# Changing an antibody against a bacteriophage protein

The target is a bacteriophage protein: MDTNTFTKGIYTAKAHTRKADGGQFEGYVILTRDEGDTPDNTVYEVGATSSSEEEAFEEAKALAHRILGEIEL

The starting antibody Fv, numbered sequentially along each chain: VH: EVQLVESGGGVVQPGGSLRLSCVASGFTFSRFAMNWVRQAPGKGLEWVAFVSYDGSNKYYAESVRGRFTISRDDSKNTVFLQMDSLRPEDTAIYYCAKDTRVNASSGGRGYLQHWGQGTLVTVSS VL: QSALTQPASVSGSPGQSITISCTGTTSDIGGYDYVSWYQQHPGKAPKAIIFDVSIRLSGISNRFSGSKFGNTASLTISGLQAEDEADYYCAAKGKGDSSLFGGGTKVTVL

Predicted structure:
Amino acid sequence: MDTNTFTKGIYTAKAHTRKADGGQFEGYVILTRDEGDTPDNTVYEVGATSSSEEEAFEEAKALAHRILGEIEL
Amino acid sequence: EVQLVESGGGVVQPGGSLRLSCVASGFTFSRFAMNWVRQAPGKGLEWVAFVSYDGSNKYYAESVRGRFTISRDDSKNTVFLQMDSLRPEDTAIYYCAKDTRVNASSGGRGYLQHWGQGTLVTVSS
Amino acid sequence: QSALTQPASVSGSPGQSITISCTGTTSDIGGYDYVSWYQQHPGKAPKAIIFDVSIRLSGISNRFSGSKFGNTASLTISGLQAEDEADYYCAAKGKGDSSLFGGGTKVTVL
């Protein structure tokens, strides 16, 4: 099981990082709602950047949990 | 389901104007930035314009800067492209496309999962 | 503003792997991970397949993969199938908040 992937019903939240401006890293979450052949994707960005990719990733995972926690099944 | 429906294309003479509309449904329109992307006949894709989710930031390709204006009306779930001083090289299918990011303010960092079917603009004498 | 460079065409036989390159500069592909890939069948609107260099969108076959090295991003299609015959475009962040598309690559399945 991937340590970056969290699920609730038809929703899957996957934490990611990317290289951003100024050599910084930004965490973000791709939320997928899978109801058929063409899943819908939404990107939520942490917003804050970090010089540490690992810290940005931990922020993304925390965001994923918050997003899923607010979804009603 | 997300749907984007462009309209307003047509045939105009060089120097003319057109206003394109893109009506959106199936998502909370006010939370997402919108883009226009065009494709000349037999050619590739060219990004044209971006408007942020709240309308506060607008960005344009150099080829259209000063001639095209992007805008949005959230009460109508609609993004617009006002095209002035049209040239033959503006002839293309114009697509609107939804930015996948929530509350995006910056351009070039978006990913375009949802596209309309496009509207044809032909600029010829 | 320079476009991203893609080969005009790439071909392969069913079951083989092909790779499409997308070359830019340090100002776009080299400096940032805002690289995406789009598939377009004739008469259709483009369909997003890859975000952020290598992230395959849900619902996209795992036969599609993306990577980047230096100023060049690559899209690889393994297990080539007839339905993969389409035009493919890379896209990246340009200067400021502009967006760039590559010129497109026609994939032919032999």

All structures and binding effects here are computed, so however believable they look, none has been measured.

## What does changing heavy-chain glycine 110 to isoleucine do?

It is predicted to weaken binding. Neither side chain at this CDR-H3 position holds a steady contact with the target. Next door, heavy-chain Arg109 gains salt bridges to target Glu26 and Glu45 but approaches the like-charged Arg18. The loop may need glycine's flexibility, though the contacts do not settle the cause.

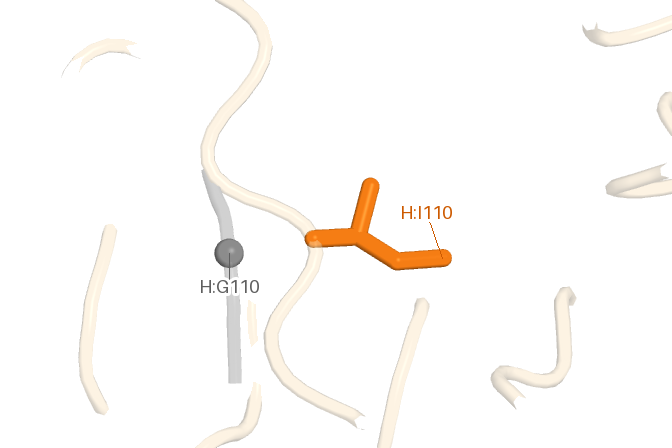
Heavy-chain glycine 110 to isoleucine, with the old residue gray and the new orange; target residues, blue in these close-ups, are too distant to appear. Throughout, dashed lines are the polar contacts of just the one model drawn; the text goes by what most predictions agree on, which may be fewer bonds.

## How does heavy-chain arginine 109 to tryptophan fare?

This variant scores below the starting design. Arginine forms a salt bridge with target Asp21, whereas tryptophan only grazes target Arg18. The bulky ring seems to offer little in return for the lost pairing.

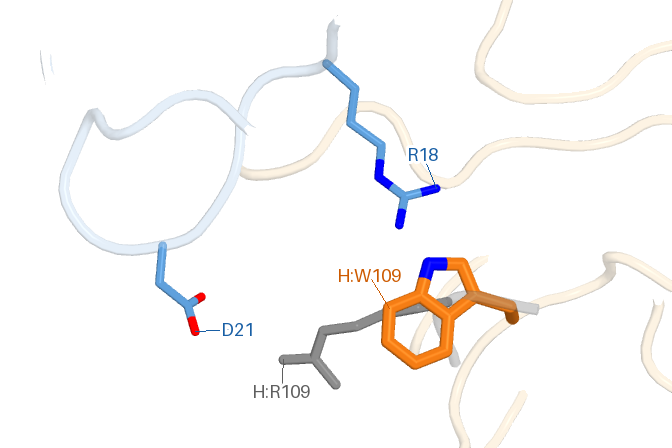
Heavy-chain arginine 109 to tryptophan, with target Arg18 and Asp21.

## What about heavy-chain arginine 101 to tyrosine and arginine 109 to serine?

The pair is predicted to destabilize the complex severely. In the starting CDR-H3, Arg101 lies against target Val43 and Glu45, and Arg109 pairs with target Asp21. The variant cannot be placed reliably on the target. Removing two positive charges near acidic residues may be responsible.

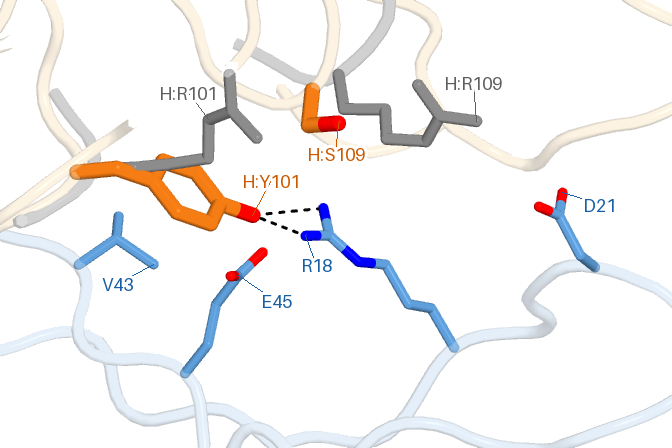
Heavy-chain arginine 101 to tyrosine and arginine 109 to serine, with target Arg18, Asp21, Val43 and Glu45.

## What follows from light-chain tyrosine 34 to leucine and leucine 57 to proline?

These changes are predicted to be highly damaging. Tyr34 in CDR-L1 rests on target Arg18, while Leu57 in CDR-L2 brushes target Asn41. No trustworthy binding arrangement emerges afterward. Proline restricts the backbone and might distort CDR-L2, but either change could be at fault.

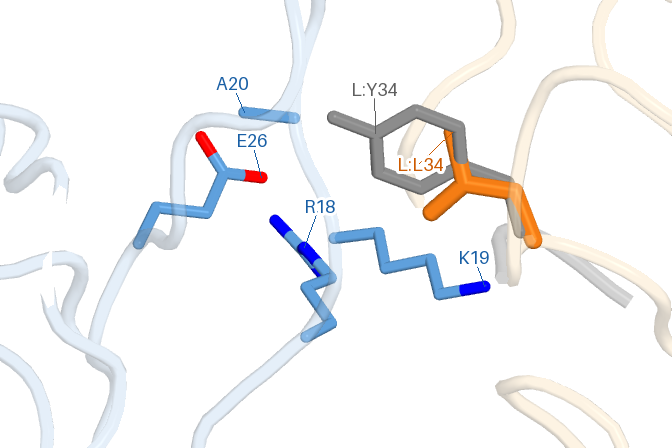
Light-chain tyrosine 34 to leucine, with target Arg18, Lys19, Ala20 and Glu26.

## How do heavy-chain histidine 114 to arginine and light-chain tyrosine 34 to methionine fare?

Together they are predicted to strengthen binding, and this becomes the best design so far. At the end of CDR-H3, histidine's hydrogen bond to target Asp40 gives way to arginine's salt bridge, a natural match for an acidic loop residue. Flexible methionine preserves the packing against target Arg18. The charge pair is a plausible source of the gain, although neither change is tested alone.

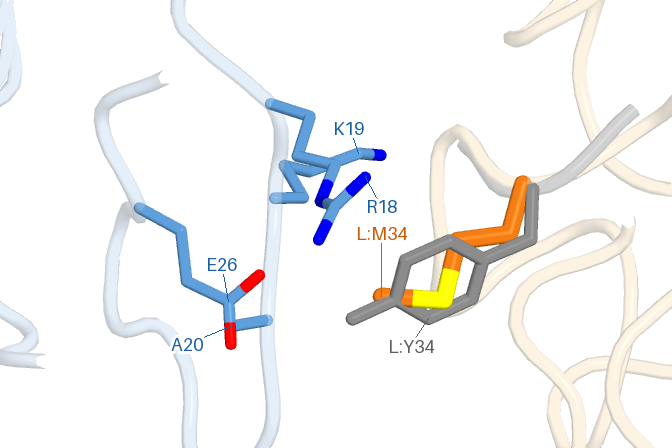
Light-chain tyrosine 34 to methionine, with target Arg18, Lys19, Ala20 and Glu26.

## What do heavy-chain threonine 100 to glutamine and light-chain serine 58 to tyrosine do?

The variant outperforms the best design so far in silico, and both changes carry forward. In CDR-H3, glutamine gives up threonine's packing on target Val43, keeps the hydrogen bonds to the backbone of Asn41 and Val43, and adds one to Asp40.

In CDR-L2, tyrosine loses one of serine's hydrogen bonds to target Asn41 but stays against Pro39, adds packing on Thr32 and hydrogen-bonds to Asp34. Longer polar side chains may simply reach more of this acidic loop.

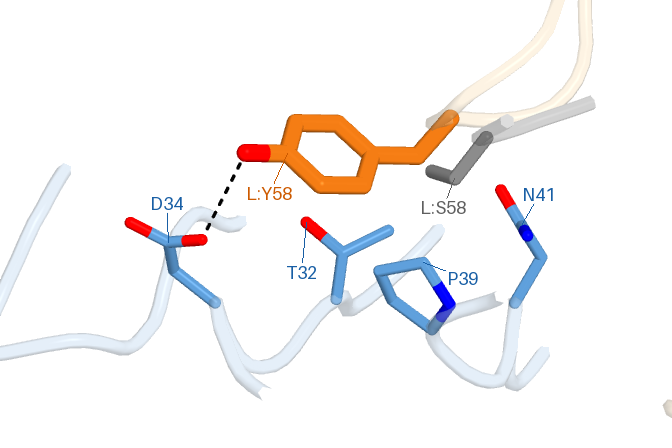
Light-chain serine 58 to tyrosine, with target Thr32, Asp34, Pro39 and Asn41.

## What happens with heavy-chain tyrosine 111 to leucine?

This change is predicted to stabilize the complex, so it joins the best design so far. Tyrosine, in CDR-H3, hydrogen-bonds to target Arg18 and leans on both Arg18 and Val43. Leucine only skims target Asn41 and Val43.

The benefit may come from making room. Heavy-chain Arg109 replaces its like-charge approach to target Arg18 with a backbone hydrogen bond, and light-chain Phe51 and Ile55 settle against target Tyr28. These gains apparently outweigh the losses, which include a salt bridge from heavy-chain Lys98 to target Asp40.

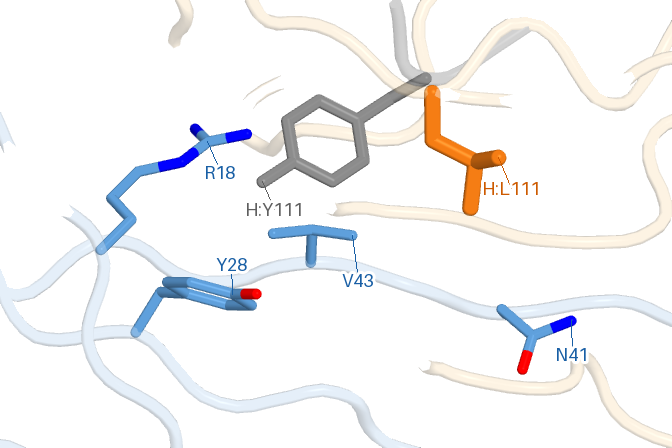
Heavy-chain tyrosine 111 to leucine, with target Arg18, Tyr28, Asn41 and Val43.

## What about heavy-chain valine 102 to glycine and light-chain tyrosine 32 to tryptophan?

This variant scores far below the best design so far. Glycine keeps CDR-H3's backbone hydrogen bond to target Val43 but has no side chain to set against Tyr44. In CDR-L1, tryptophan still covers target Ala20 and Asp21, yet loses tyrosine's hydrogen bond to Asp21. Either loss could matter.

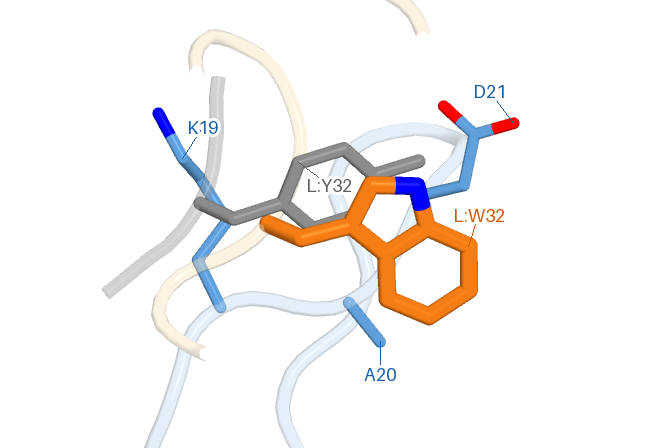
Light-chain tyrosine 32 to tryptophan, with target Lys19, Ala20 and Asp21.

## What comes of light-chain aspartate 33 to asparagine and tyrosine 58 to serine?

The pair is predicted to be tolerated, with no real gain, and is not kept. Asparagine in CDR-L1 stays against target Lys19 but loses the hydrogen bond to its backbone and the packing on Arg18. Serine still meets target Thr32 and Pro39 without bonding to Asp34. Those bonds may be dispensable, or offset as heavy-chain Lys98 regains its salt bridge to target Asp40.

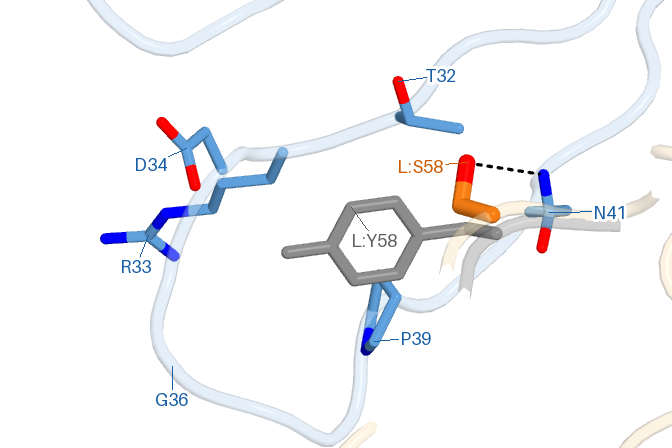
Light-chain tyrosine 58 to serine, with target Thr32, Asp34, Pro39 and Asn41.

## How do heavy-chain glutamine 100 to leucine and glutamine 113 to alanine fare?

They are predicted to weaken binding sharply. Leucine retains the backbone pairing with target Val43 and touches Asn41, but drops the hydrogen bonds to Asp40 and Asn41. Alanine loses glutamine's hold on target Asn41 altogether. This polar loop seems to need hydrogen-bonding partners, which hydrocarbon side chains cannot supply.

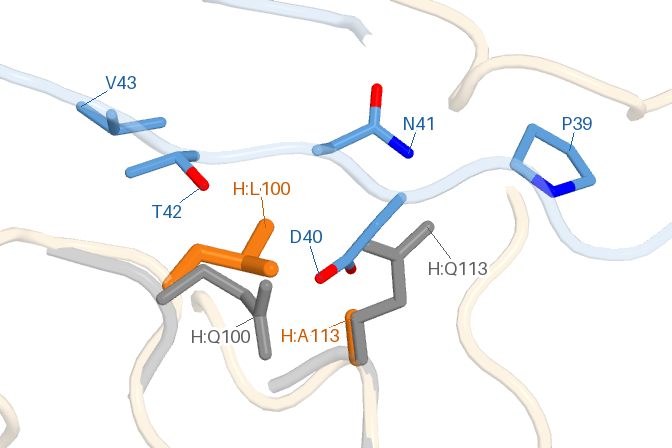
Heavy-chain glutamine 100 to leucine and glutamine 113 to alanine, with target Pro39 through Val43.

## What does light-chain glycine 31 to proline do?

It scores about level with the best design so far, which stays in place. Both residues make only glancing contact with target Lys19, so this spot in CDR-L1 appears to accept a stiffer backbone without benefiting.

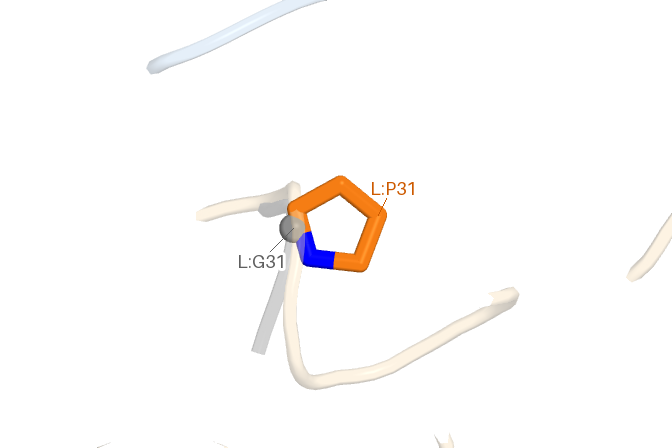
Light-chain glycine 31 to proline, with no target residue near enough to show.

## What about heavy-chain arginine 101 to tyrosine and light-chain aspartate 33 to glutamine?

This combination underperforms the best design so far in silico. Tyrosine keeps the packing on target Val43 and Glu45 and adds a hydrogen bond to Arg18, but forfeits the salt bridge Arg101 now makes with Glu45. Glutamine loses aspartate's grip on target Arg18 and Lys19, leaving only a light touch on Lys19. Both losses may contribute.

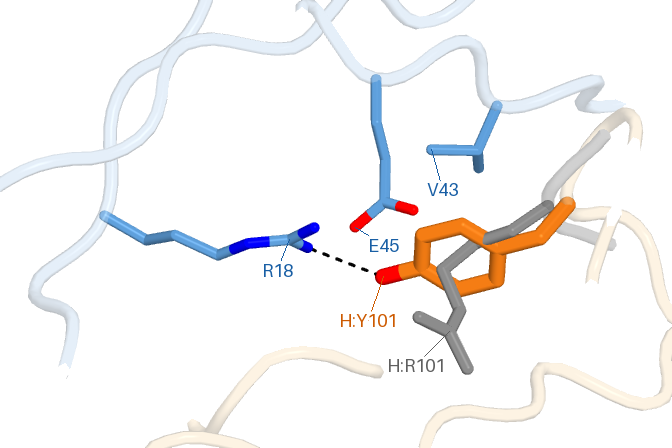
Heavy-chain arginine 101 to tyrosine, with target Arg18, Val43 and Glu45.

## What follows from heavy-chain arginine 101 to tryptophan and light-chain tyrosine 32 to glycine?

The variant is predicted to destabilize the complex. Tryptophan extends the packing to target Tyr28 but cannot form the salt bridge with Glu45. Glycine makes a backbone hydrogen bond to target Arg18 while abandoning Ala20 and Asp21. The new contacts seem a poor trade for the old.

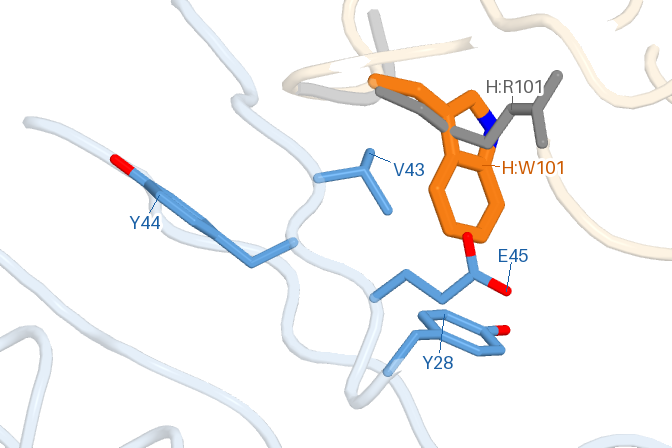
Heavy-chain arginine 101 to tryptophan, with target Tyr28, Val43, Tyr44 and Glu45.

## How do heavy-chain arginine 101 to histidine and light-chain leucine 57 to threonine fare?

They are predicted to be very damaging. Histidine, shorter and mostly uncharged, sits against target Val43 and Glu45 without a salt bridge. Threonine hardly reaches target Asn41, where leucine rested. Every replacement of heavy-chain Arg101 removes its charge, suggesting that charge matters, though each comes with a second change.

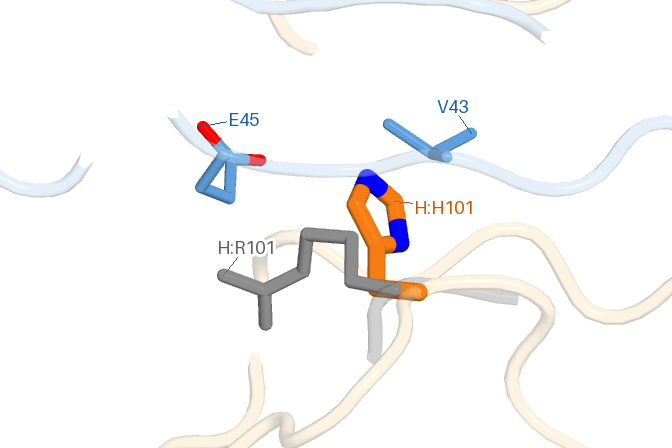
Heavy-chain arginine 101 to histidine, with target Val43 and Glu45.

## What do heavy-chain glutamine 100 to lysine and light-chain glycine 30 to threonine do?

The variant scores far below the best design so far. Glutamine hydrogen-bonds to target Asp40, Asn41 and Val43, while the CDR-L1 glycine just brushes target Lys19. With both replaced, the modelled complex is too uncertain to read. Lysine may look attractive beside Asp40, but unlike glutamine's amide, its side chain cannot accept hydrogen bonds. Losing the glycine could also strain CDR-L1.

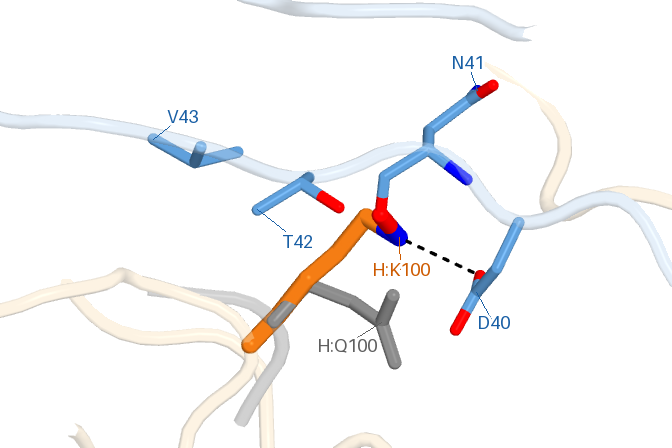
Heavy-chain glutamine 100 to lysine, with target Asp40 through Val43.

## What happens with light-chain leucine 57 to phenylalanine and tyrosine 58 to phenylalanine?

Binding is predicted to weaken greatly. Phe57 meets target Asn41 as leucine did. Phe58 stays on target Thr32 and Pro39 and gains a backbone hydrogen bond to Asn41, but lacks the hydroxyl for Asp34. The tolerated Ser58 variant also lacks that bond, so its loss is an unlikely full explanation. Bulk at position 57 is a suspect, but the contacts leave this open.

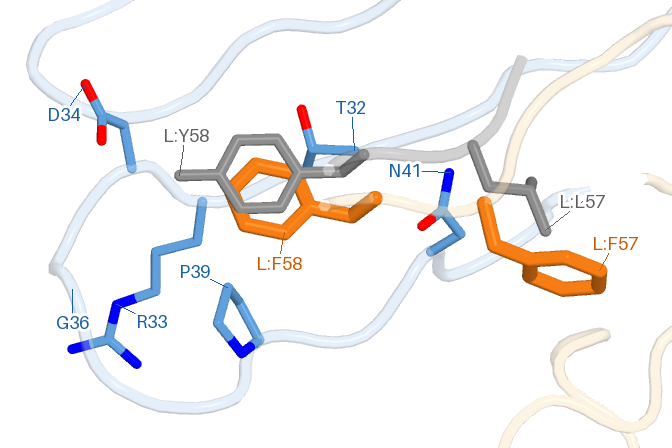
Light-chain leucine 57 and tyrosine 58, each to phenylalanine, with target Thr32, Asp34, Pro39 and Asn41.

## What does heavy-chain arginine 109 to glutamine do?

It is predicted to be tolerated without advantage, and arginine stays. In this background, position 109 holds target Arg18 through a backbone hydrogen bond, which glutamine preserves. Its charge thus appears less important than the starting salt bridge suggested.

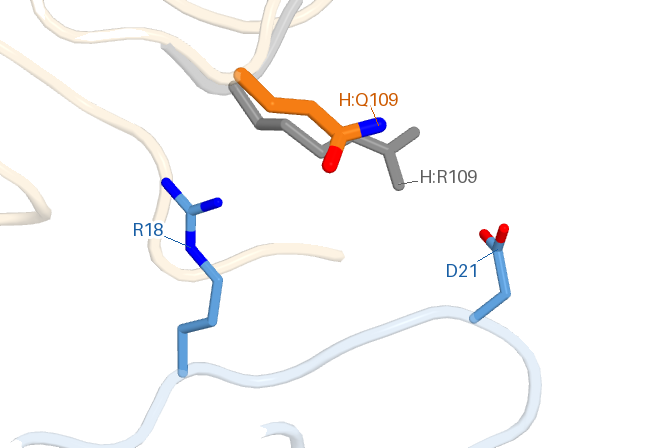
Heavy-chain arginine 109 to glutamine, with target Arg18 and Asp21.

## Which design comes out ahead?

The overall best carries heavy-chain Gln100, Leu111 and Arg114 with light-chain Met34 and Tyr58. It scores far above the starting design, and its interface is modelled with confidence.

Its sequence is: VH: EVQLVESGGGVVQPGGSLRLSCVASGFTFSRFAMNWVRQAPGKGLEWVAFVSYDGSNKYYAESVRGRFTISRDDSKNTVFLQMDSLRPEDTAIYYCAKDQRVNASSGGRGLLQRWGQGTLVTVSS VL: QSALTQPASVSGSPGQSITISCTGTTSDIGGYDMVSWYQQHPGKAPKAIIFDVSIRLYGISNRFSGSKFGNTASLTISGLQAEDEADYYCAAKGKGDSSLFGGGTKVTVL

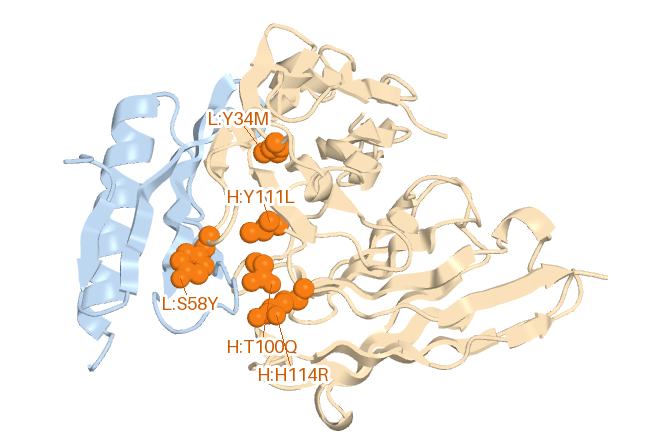
The final complex, with the target pale blue, the antibody pale orange and the changed side chains as orange spheres.

## What does this target want from a binder?

The predictions favor polar partners for the target's Asp40 and Asn41 loop: glutamines at heavy-chain 100 and 113, and arginine at 114. Along the adjoining strand, heavy-chain Gln100 and Val102 pair with the backbone of target Val43, Val102 covers Tyr44, and Arg101 supplies a positive charge for Glu45. The models prefer leucine to tyrosine at heavy-chain 111, and glycine to isoleucine at 110.

On the light chain, the favored design sets Tyr32's hydroxyl against target Asp21, Asp52's charge and Met34's flexible side chain against Arg18, Phe51 and Ile55 against Tyr28, and Leu57 against Asn41. Light-chain 31 and 58 and heavy-chain 109 allow some latitude.

The predictions argue against stripping the heavy-chain glutamines of their amides, trading heavy-chain Arg101 for a ring, putting tryptophan at heavy-chain 109, or replacing light-chain Tyr32 or Leu57. Most of those warnings come from paired changes, so the blame on any single position remains an inference.